Student: A histidine sits among leucines on one helix of this target, a ribbon-helix-helix CopG domain-containing protein. How does the nanobody meet it?

Target: MTSDARFVIISGQESLSDLHEMLLDVDRHLKLSRFALVTLLRRYLEDHISAEGVVDLMEALEMNERVNVDTPRDVGINDVLFELANPEINGDLTKAKALSLIKTLSSKGDGG

Starting nanobody: QVQLVESGGGLVQAGGSLRLSCAASGRTFSLYTMAWFRQAPGKEREFVAAVRLSGRTYYADSVKGRFTISRDNAKNTVFLQMNSLKPEDTAVYYCAALQAFGDGLTEEDAAYWGQGTQVTVSS

Predicted structure:
Amino acid sequence: MTSDARFVIISGQESLSDLHEMLLDVDRHLKLSRFALVTLLRRYLEDHISAEGVVDLMEALEMNERVNVDTPRDVGINDVLFELANPEINGDLTKAKALSLIKTLSSKGDGG
Amino acid sequence: QVQLVESGGGLVQAGGSLRLSCAASGRTFSLYTMAWFRQAPGKEREFVAAVRLSGRTYYADSVKGRFTISRDNAKNTVFLQMNSLKPEDTAVYYCAALQAFGDGLTEEDAAYWGQGTQVTVSS
Repeated sequence: MTSDARFVIISGQESLSDLHEMLLDVDRHLKLSRFALVTLLRRYLEDHISAEGVVDLMEALEMNERVNVDTPRDVGINDVLFELANPEINGDLTKAKALSLIKTLSSKGDGG
Repeated sequence: QVQLVESGGGLVQAGGSLRLSCAASGRTFSLYTMAWFRQAPGKEREFVAAVRLSGRTYYADSVKGRFTISRDNAKNTVFLQMNSLKPEDTAVYYCAALQAFGDGLTEEDAAYWGQGTQVTVSS
């Protein structure tokens, strides 16, 4: 065994309690992918997480220095985090906004 | 582990104001939704106000426009400004830290409770 698993992938399927504990763990780095964000937004669409729960979670993810996105220049993830964590600036999360963000995270990114 | 300590309760005449404080210690305070509940004699504990990590606030209908909740994450402190107090506001007021990322505002959603502070409003 050459390494300890101090690195944990956020899948988006974790219980809210587990996500909370993961974010409190000062010894672990976390990876956040576009698929995890899509998964969390789909849980919102299915009424498994409230709009307010998503806002709080996105703010907690955005402000935690141990949460890493896969590419430093991939502004898509950081843009979505900012959009969702700041409803007073960007408007409230709605099912329409969630669908739009899922579409962006799943199929866009082709620059021209 | 979070510990919560309320202060600022007391006796006040109807129409008066009080400001309650709740000092939190322990792990990261800023991830919790922070709330105030109250319990009048012979009644069940009821929700008063909450402030989420995002800063969004919620109020029971009976206190809207009179009470203001706020939080100072740098000082790990939550406040309840209570204006235009009425005798029916008389209760023990409890600070609570509610389960993170949920939207429940009930007693069952509280992970941690303070010991309470008495507020008495005389007519």

Tutor: No binder here has been made or assayed, so all structures and outcomes are predictions. Numbering runs sequentially along each chain. That histidine, H20, is contacted by the binder's L31 and Y32 in CDR1 and A100 and F101 in CDR3. F101 also rests against the target's L16, L23, D56, L57 and A60. In CDR2, R52 and R56 pair with target acids, including E52.

Student: What does S54G's round look like in full: S54->G + Y58->R, both in CDR2?

Tutor: The pair ranks better and becomes the working design. Position 54 loses its backbone hydrogen bond to the target's D56 and just grazes E59. Position 58 trades a hydrogen bond to the target's E52 for a salt bridge, and binder R56 settles against V55. Positive charge plausibly suits this acidic surface, though either change could be responsible.

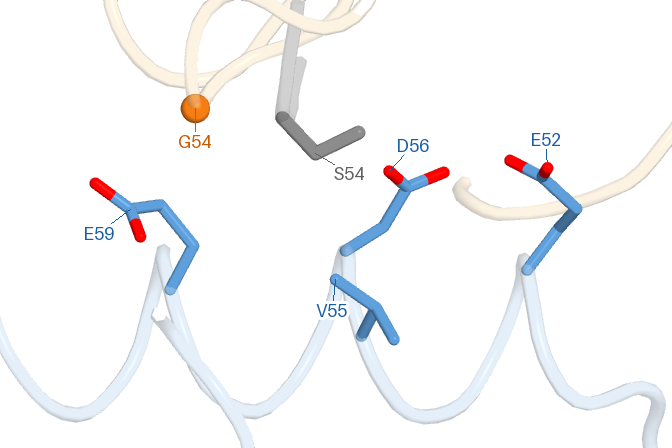
S54->G near the target's D56 and E59, with the old side chain gray, the new one orange and target residues blue. Only one of the repeated predictions is pictured each time, with dashes for its possible hydrogen bonds; the text goes by what most predictions agree on, which may be fewer bonds.

Student: What about L31->I + T33->S in CDR1?

Tutor: Predicted affinity is lower. I31 still contacts the target's H20, L23 and L24 but misses A60, perhaps because isoleucine branches nearer the backbone. Position 33 only brushes D56 either way, and binder R58 loses its salt bridge.

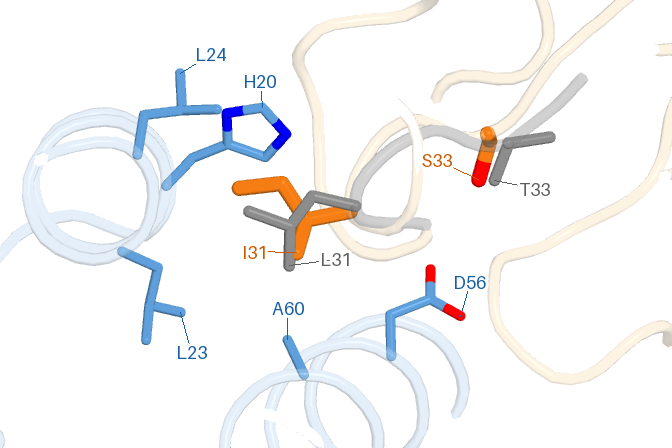
L31->I + T33->S with the target's H20, L23, L24, D56 and A60.

Student: And S30->T + G54->D?

Tutor: That ranks far worse, with no reliable pose. The original residues only skim the target's M63 and E59. An aspartate near D56 and E59 could be repelled, but that is an inference from the earlier structure.

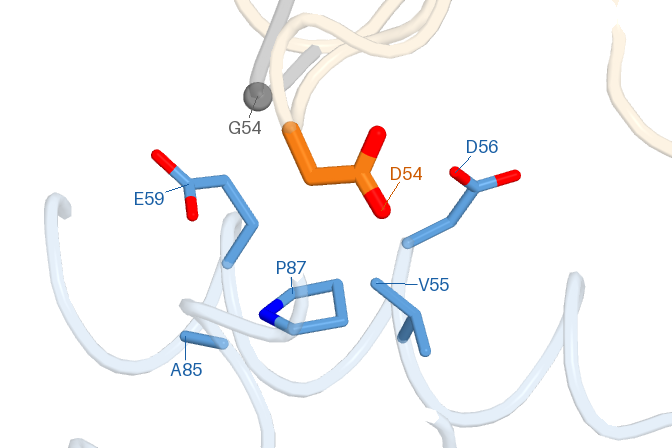
G54->D overlaid on the earlier pose, near the target's V55, D56 and E59.

Student: How does L53->F + G55->E fare in CDR2?

Tutor: It is predicted to weaken binding. F53 keeps leucine's contacts with the target's D56 and A60 and adds E59 and M63, while position 55 stays unengaged. However, binder L31 leaves A60, and D103 loses a hydrogen bond to the target's S50. The ring may crowd its neighbors, or the added acid may be unwelcome.

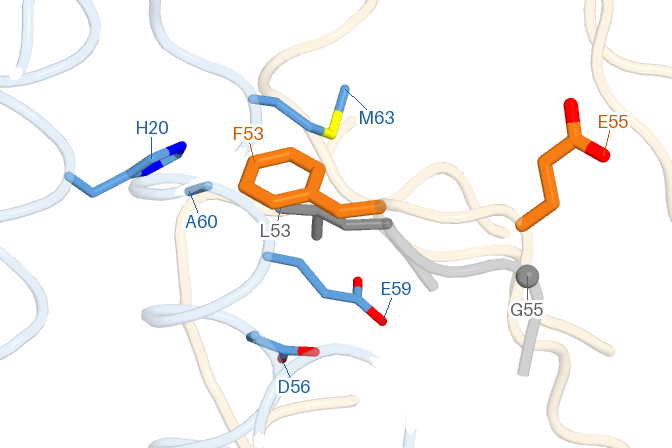
L53->F + G55->E with the target's D56, E59, A60 and M63.

Student: What happens with Q99->R in CDR3?

Tutor: This is computed to be favorable and joins the working design. Glutamine had no lasting contact, whereas R99 makes a backbone hydrogen bond to the target's H20, and binder Y32 gains L24. The effect may come through loop positioning, since no new salt bridge appears.

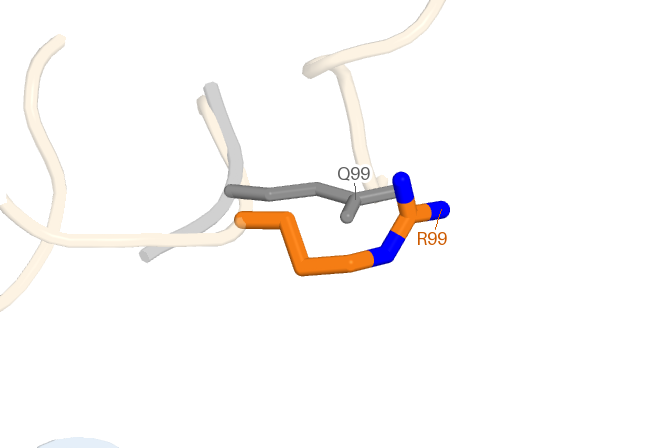
Q99->R, with no target residue near enough to be drawn.

Student: Then Y32->G + R58->W?

Tutor: Together they are predicted to destabilize the complex severely, and the pose becomes uncertain. They remove both a ring lying against the target's H20 and L24 and the charge paired with E52. Either loss could matter.

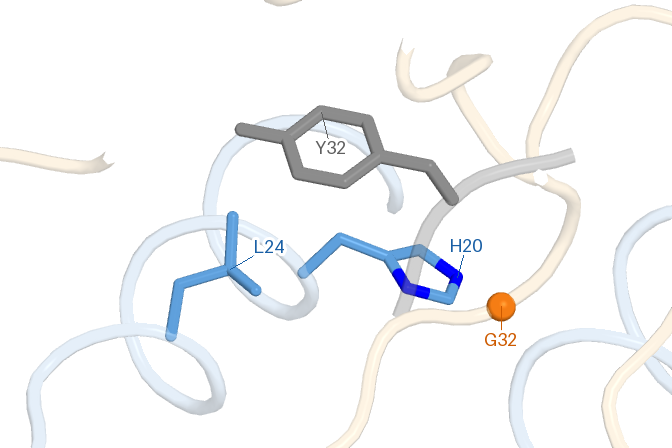
Y32->G beside the target's H20 and L24.

Student: What of L53->M + D103->Q?

Tutor: The variant ranks worse. M53 exchanges the target's E59 for M63, and Q103 loses aspartate's faint contact with S50. Binder R27 gains a salt bridge to the target's D27, but L31 again leaves A60, suggesting that a longer residue at 53 disturbs it.

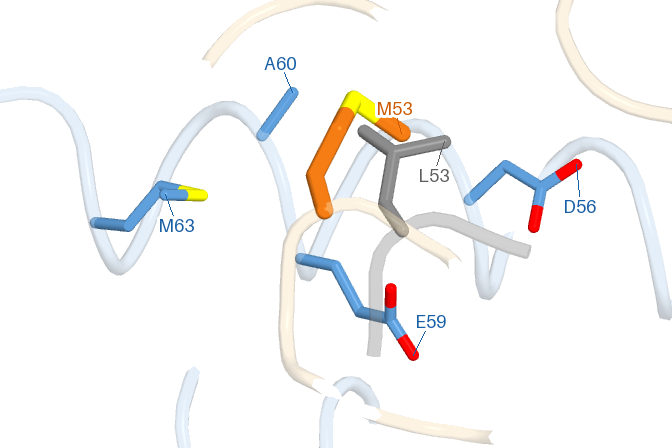
L53->M with the target's D56, E59, A60 and M63.

Student: Suppose the change is R99->Q + D103->S?

Tutor: Predicted affinity is about the same, so the working design keeps R99 and D103. Q99 gives up the backbone bond and lightly touches the target's S17, H20 and E21, while S103 grazes D56 instead of S50. Serine may offset the loss, or arginine's advantage may be modest.

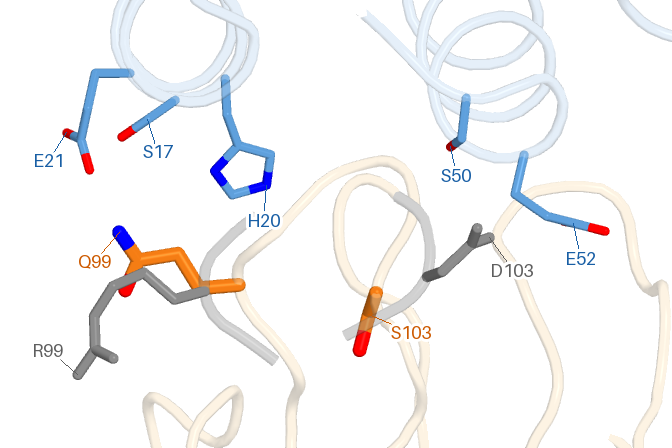
R99->Q + D103->S with the target's S17, H20, E21 and S50.

Student: How about L31->F alone?

Tutor: It is computed to be unfavorable. The backbone bond to the target's H20 and the contact with L24 survive, but the ring lies against M63 and N64 instead of L23 and A60. It seems to fit this hydrophobic patch less well than leucine.

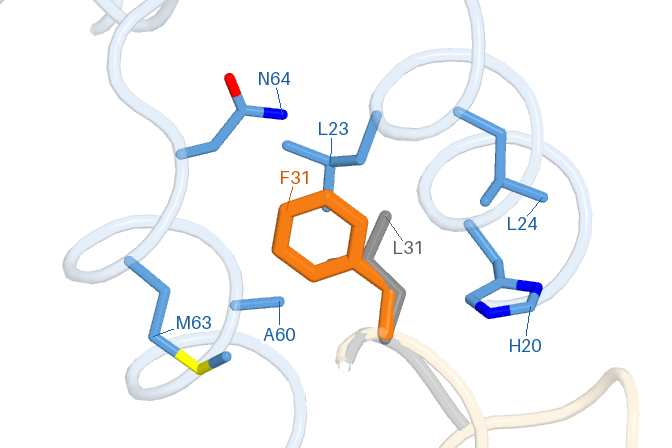
L31->F among the target's L23, L24, A60, M63 and N64.

Student: And Y32->W + L53->G?

Tutor: These are predicted to weaken binding. W32 retains tyrosine's contacts with the target's H20 and L24, but G53 loses leucine's hold on D56, E59 and A60. The missing side chain is the likelier cause, though it is not isolated.

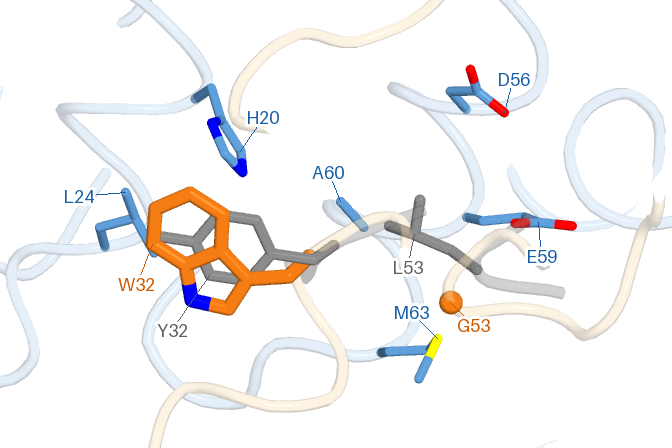
Y32->W + L53->G with the target's H20, L24, D56, E59 and A60.

Student: What does G102->R + D103->S do in CDR3?

Tutor: It ranks far worse and yields no dependable pose. G102 had made a backbone hydrogen bond to the target's D56, while D103 only skimmed S50. Since S103 was tolerated alongside Q99, suspicion falls on the arginine, which may lack room despite the acids nearby.

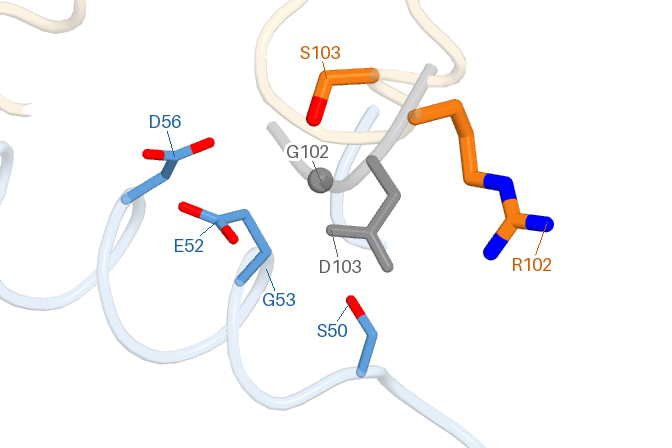
G102->R + D103->S overlaid on the earlier pose, near the target's S50, E52, G53 and D56.

Student: And G54->R + D103->V?

Tutor: Predicted affinity drops. Where glycine only grazed the target's E59, R54 forms salt bridges with E59 and E62, hydrogen-bonds to N86 and lies against M63. V103 gains L16 and G53, while binder R56 loses V55. The largely richer contacts do not explain the result.

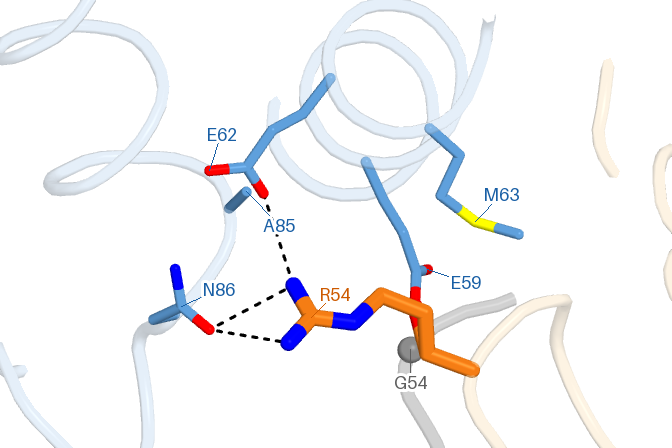
G54->R with the target's E59, E62, M63 and N86.

Student: Where does L31->I + G102->L land?

Tutor: It is computed to be strongly unfavorable. I31 loses the backbone bond to the target's H20 and the packing on L23 and A60. L102 loses the bond to D56 and merely brushes L16. The earlier I31 variant suffered less, which suggests that replacing the glycine adds to the cost.

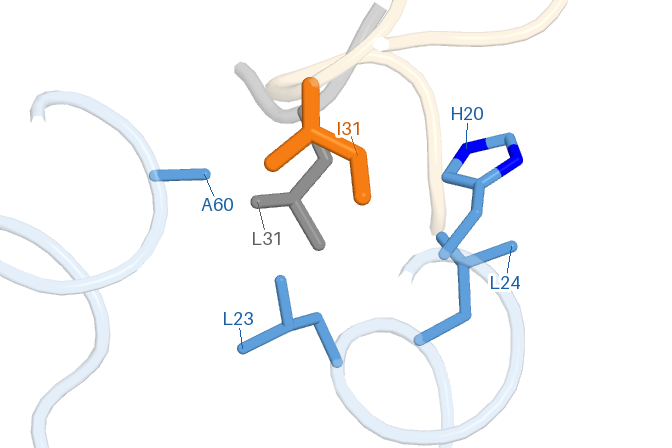
L31->I with the target's H20, L23, L24 and A60.

Student: What about R52->K + L53->Y in CDR2?

Tutor: The pair is predicted to weaken binding greatly. K52 preserves the salt bridges to the target's E52 and D56, though its packing shifts from E52 to D56. Y53 leaves D56 for M63, and binder L31 loses A60. Crowding by the ring is plausible, but lysine may also be a poor substitute for arginine's broad, flat tip.

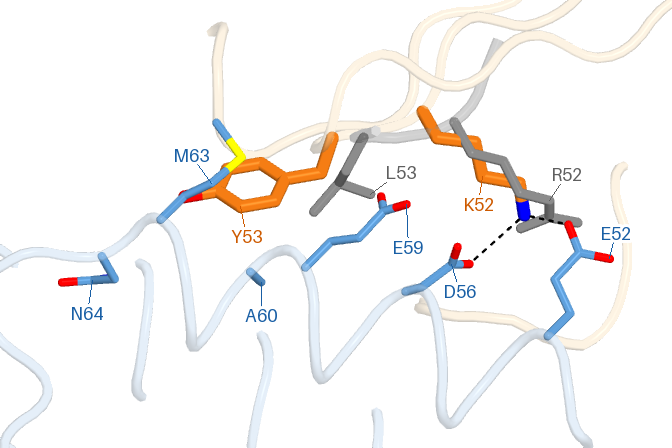
R52->K + L53->Y with the target's E52, D56, E59, A60 and M63.

Student: And G54->D + G102->L?

Tutor: This ranks far worse, without a trustworthy pose. It puts an acid where glycine grazed the target's E59, and bulk where glycine bonded to D56. Both changes appeared in earlier large setbacks, so neither can be singled out.

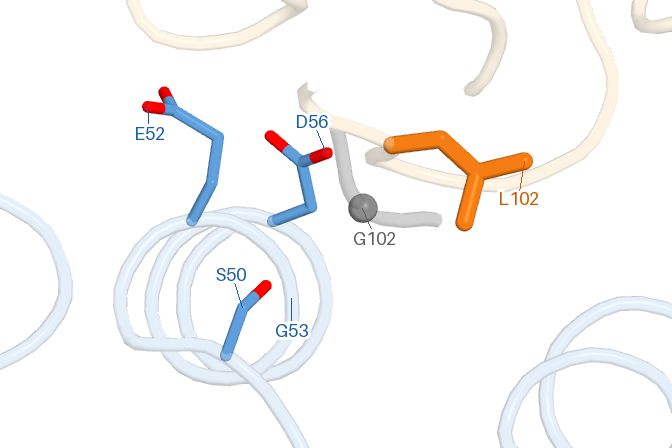
G102->L overlaid on the earlier pose, near the target's S50, E52, G53 and D56.

Student: How does L31->S do?

Tutor: Predicted affinity is much lower. Serine keeps the backbone bond to the target's H20 but loses the packing on L23, L24 and A60. A new salt bridge from binder R99 to the target's E21 does not compensate. This lone change argues that leucine's hydrophobic side chain matters greatly.

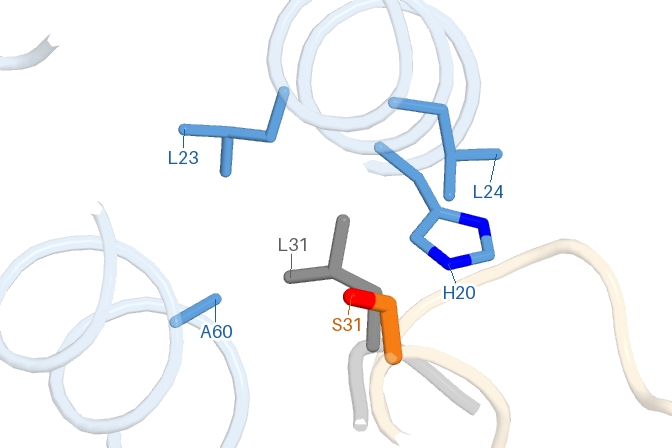
L31->S beside the target's H20, L23, L24 and A60.

Student: What comes of S30->R + A100->T?

Tutor: They are predicted to stabilize the complex, and both enter the working design. R30 lies against the target's M63, which serine only grazed, and T100 meets S17, where alanine had no persistent contact. Binder L53 loses E59. Added packing at the edges may help, but the credit cannot be divided.

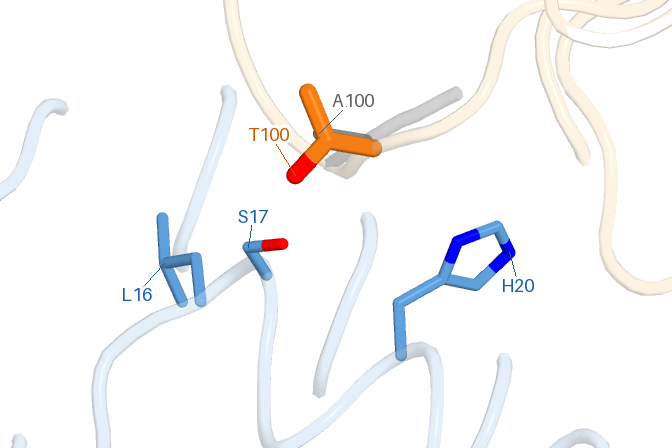
A100->T with the target's L16, S17 and H20.

Student: And L53->I?

Tutor: It ranks worse. Leucine now rests only on the target's A60, whereas isoleucine also reaches D56, E59 and M63. Those gains do not account for the outcome, though branching near the backbone might strain the loop.

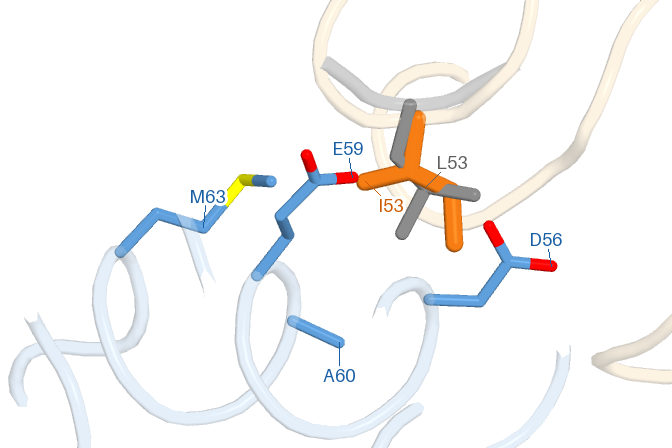
L53->I with the target's D56, E59, A60 and M63.

Student: Which design is best overall?

Tutor: The one carrying S30->R + S54->G + Y58->R + Q99->R + A100->T. It ranks far better than the start, and its predicted interface is confident.

Final nanobody: QVQLVESGGGLVQAGGSLRLSCAASGRTFRLYTMAWFRQAPGKEREFVAAVRLGGRTRYADSVKGRFTISRDNAKNTVFLQMNSLKPEDTAVYYCAALRTFGDGLTEEDAAYWGQGTQVTVSS

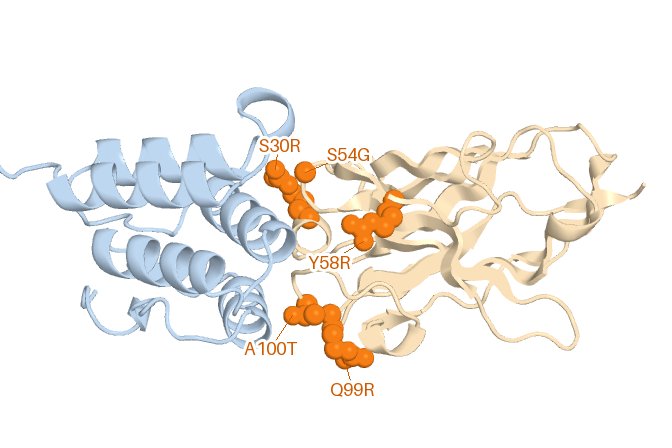
The final complex, with the target pale blue, the binder pale orange and side chains that differ from the start as orange spheres.

Student: So what does this target want from a binder?

Tutor: The predictions favor hydrophobic cover around the target's H20, L23, L24 and A60. Binder position 31 prefers leucine to a small polar residue or a ring. Y32 and F101 supply aromatic packing, although F101 was never varied. Leucine also fares best at 53, even when replacements touch more of the target.

On the acidic helix, they favor arginines, with binder R52 and R56 pairing with the target's E52 and D56, and R56 also with E59. They favor glycine at 54 and 102, whose backbones bond to E59 and D56 in the final design, though those positions changed only alongside others. R30, R58, R99 and T100 accompany gains, with only R99 isolated and R58 showing no final contact.

The changes to avoid, by these predictions, are an acid at 54, bulk at 102, and any that give up the packing at 31 or 53. Extra contacts alone do not ensure higher predicted affinity.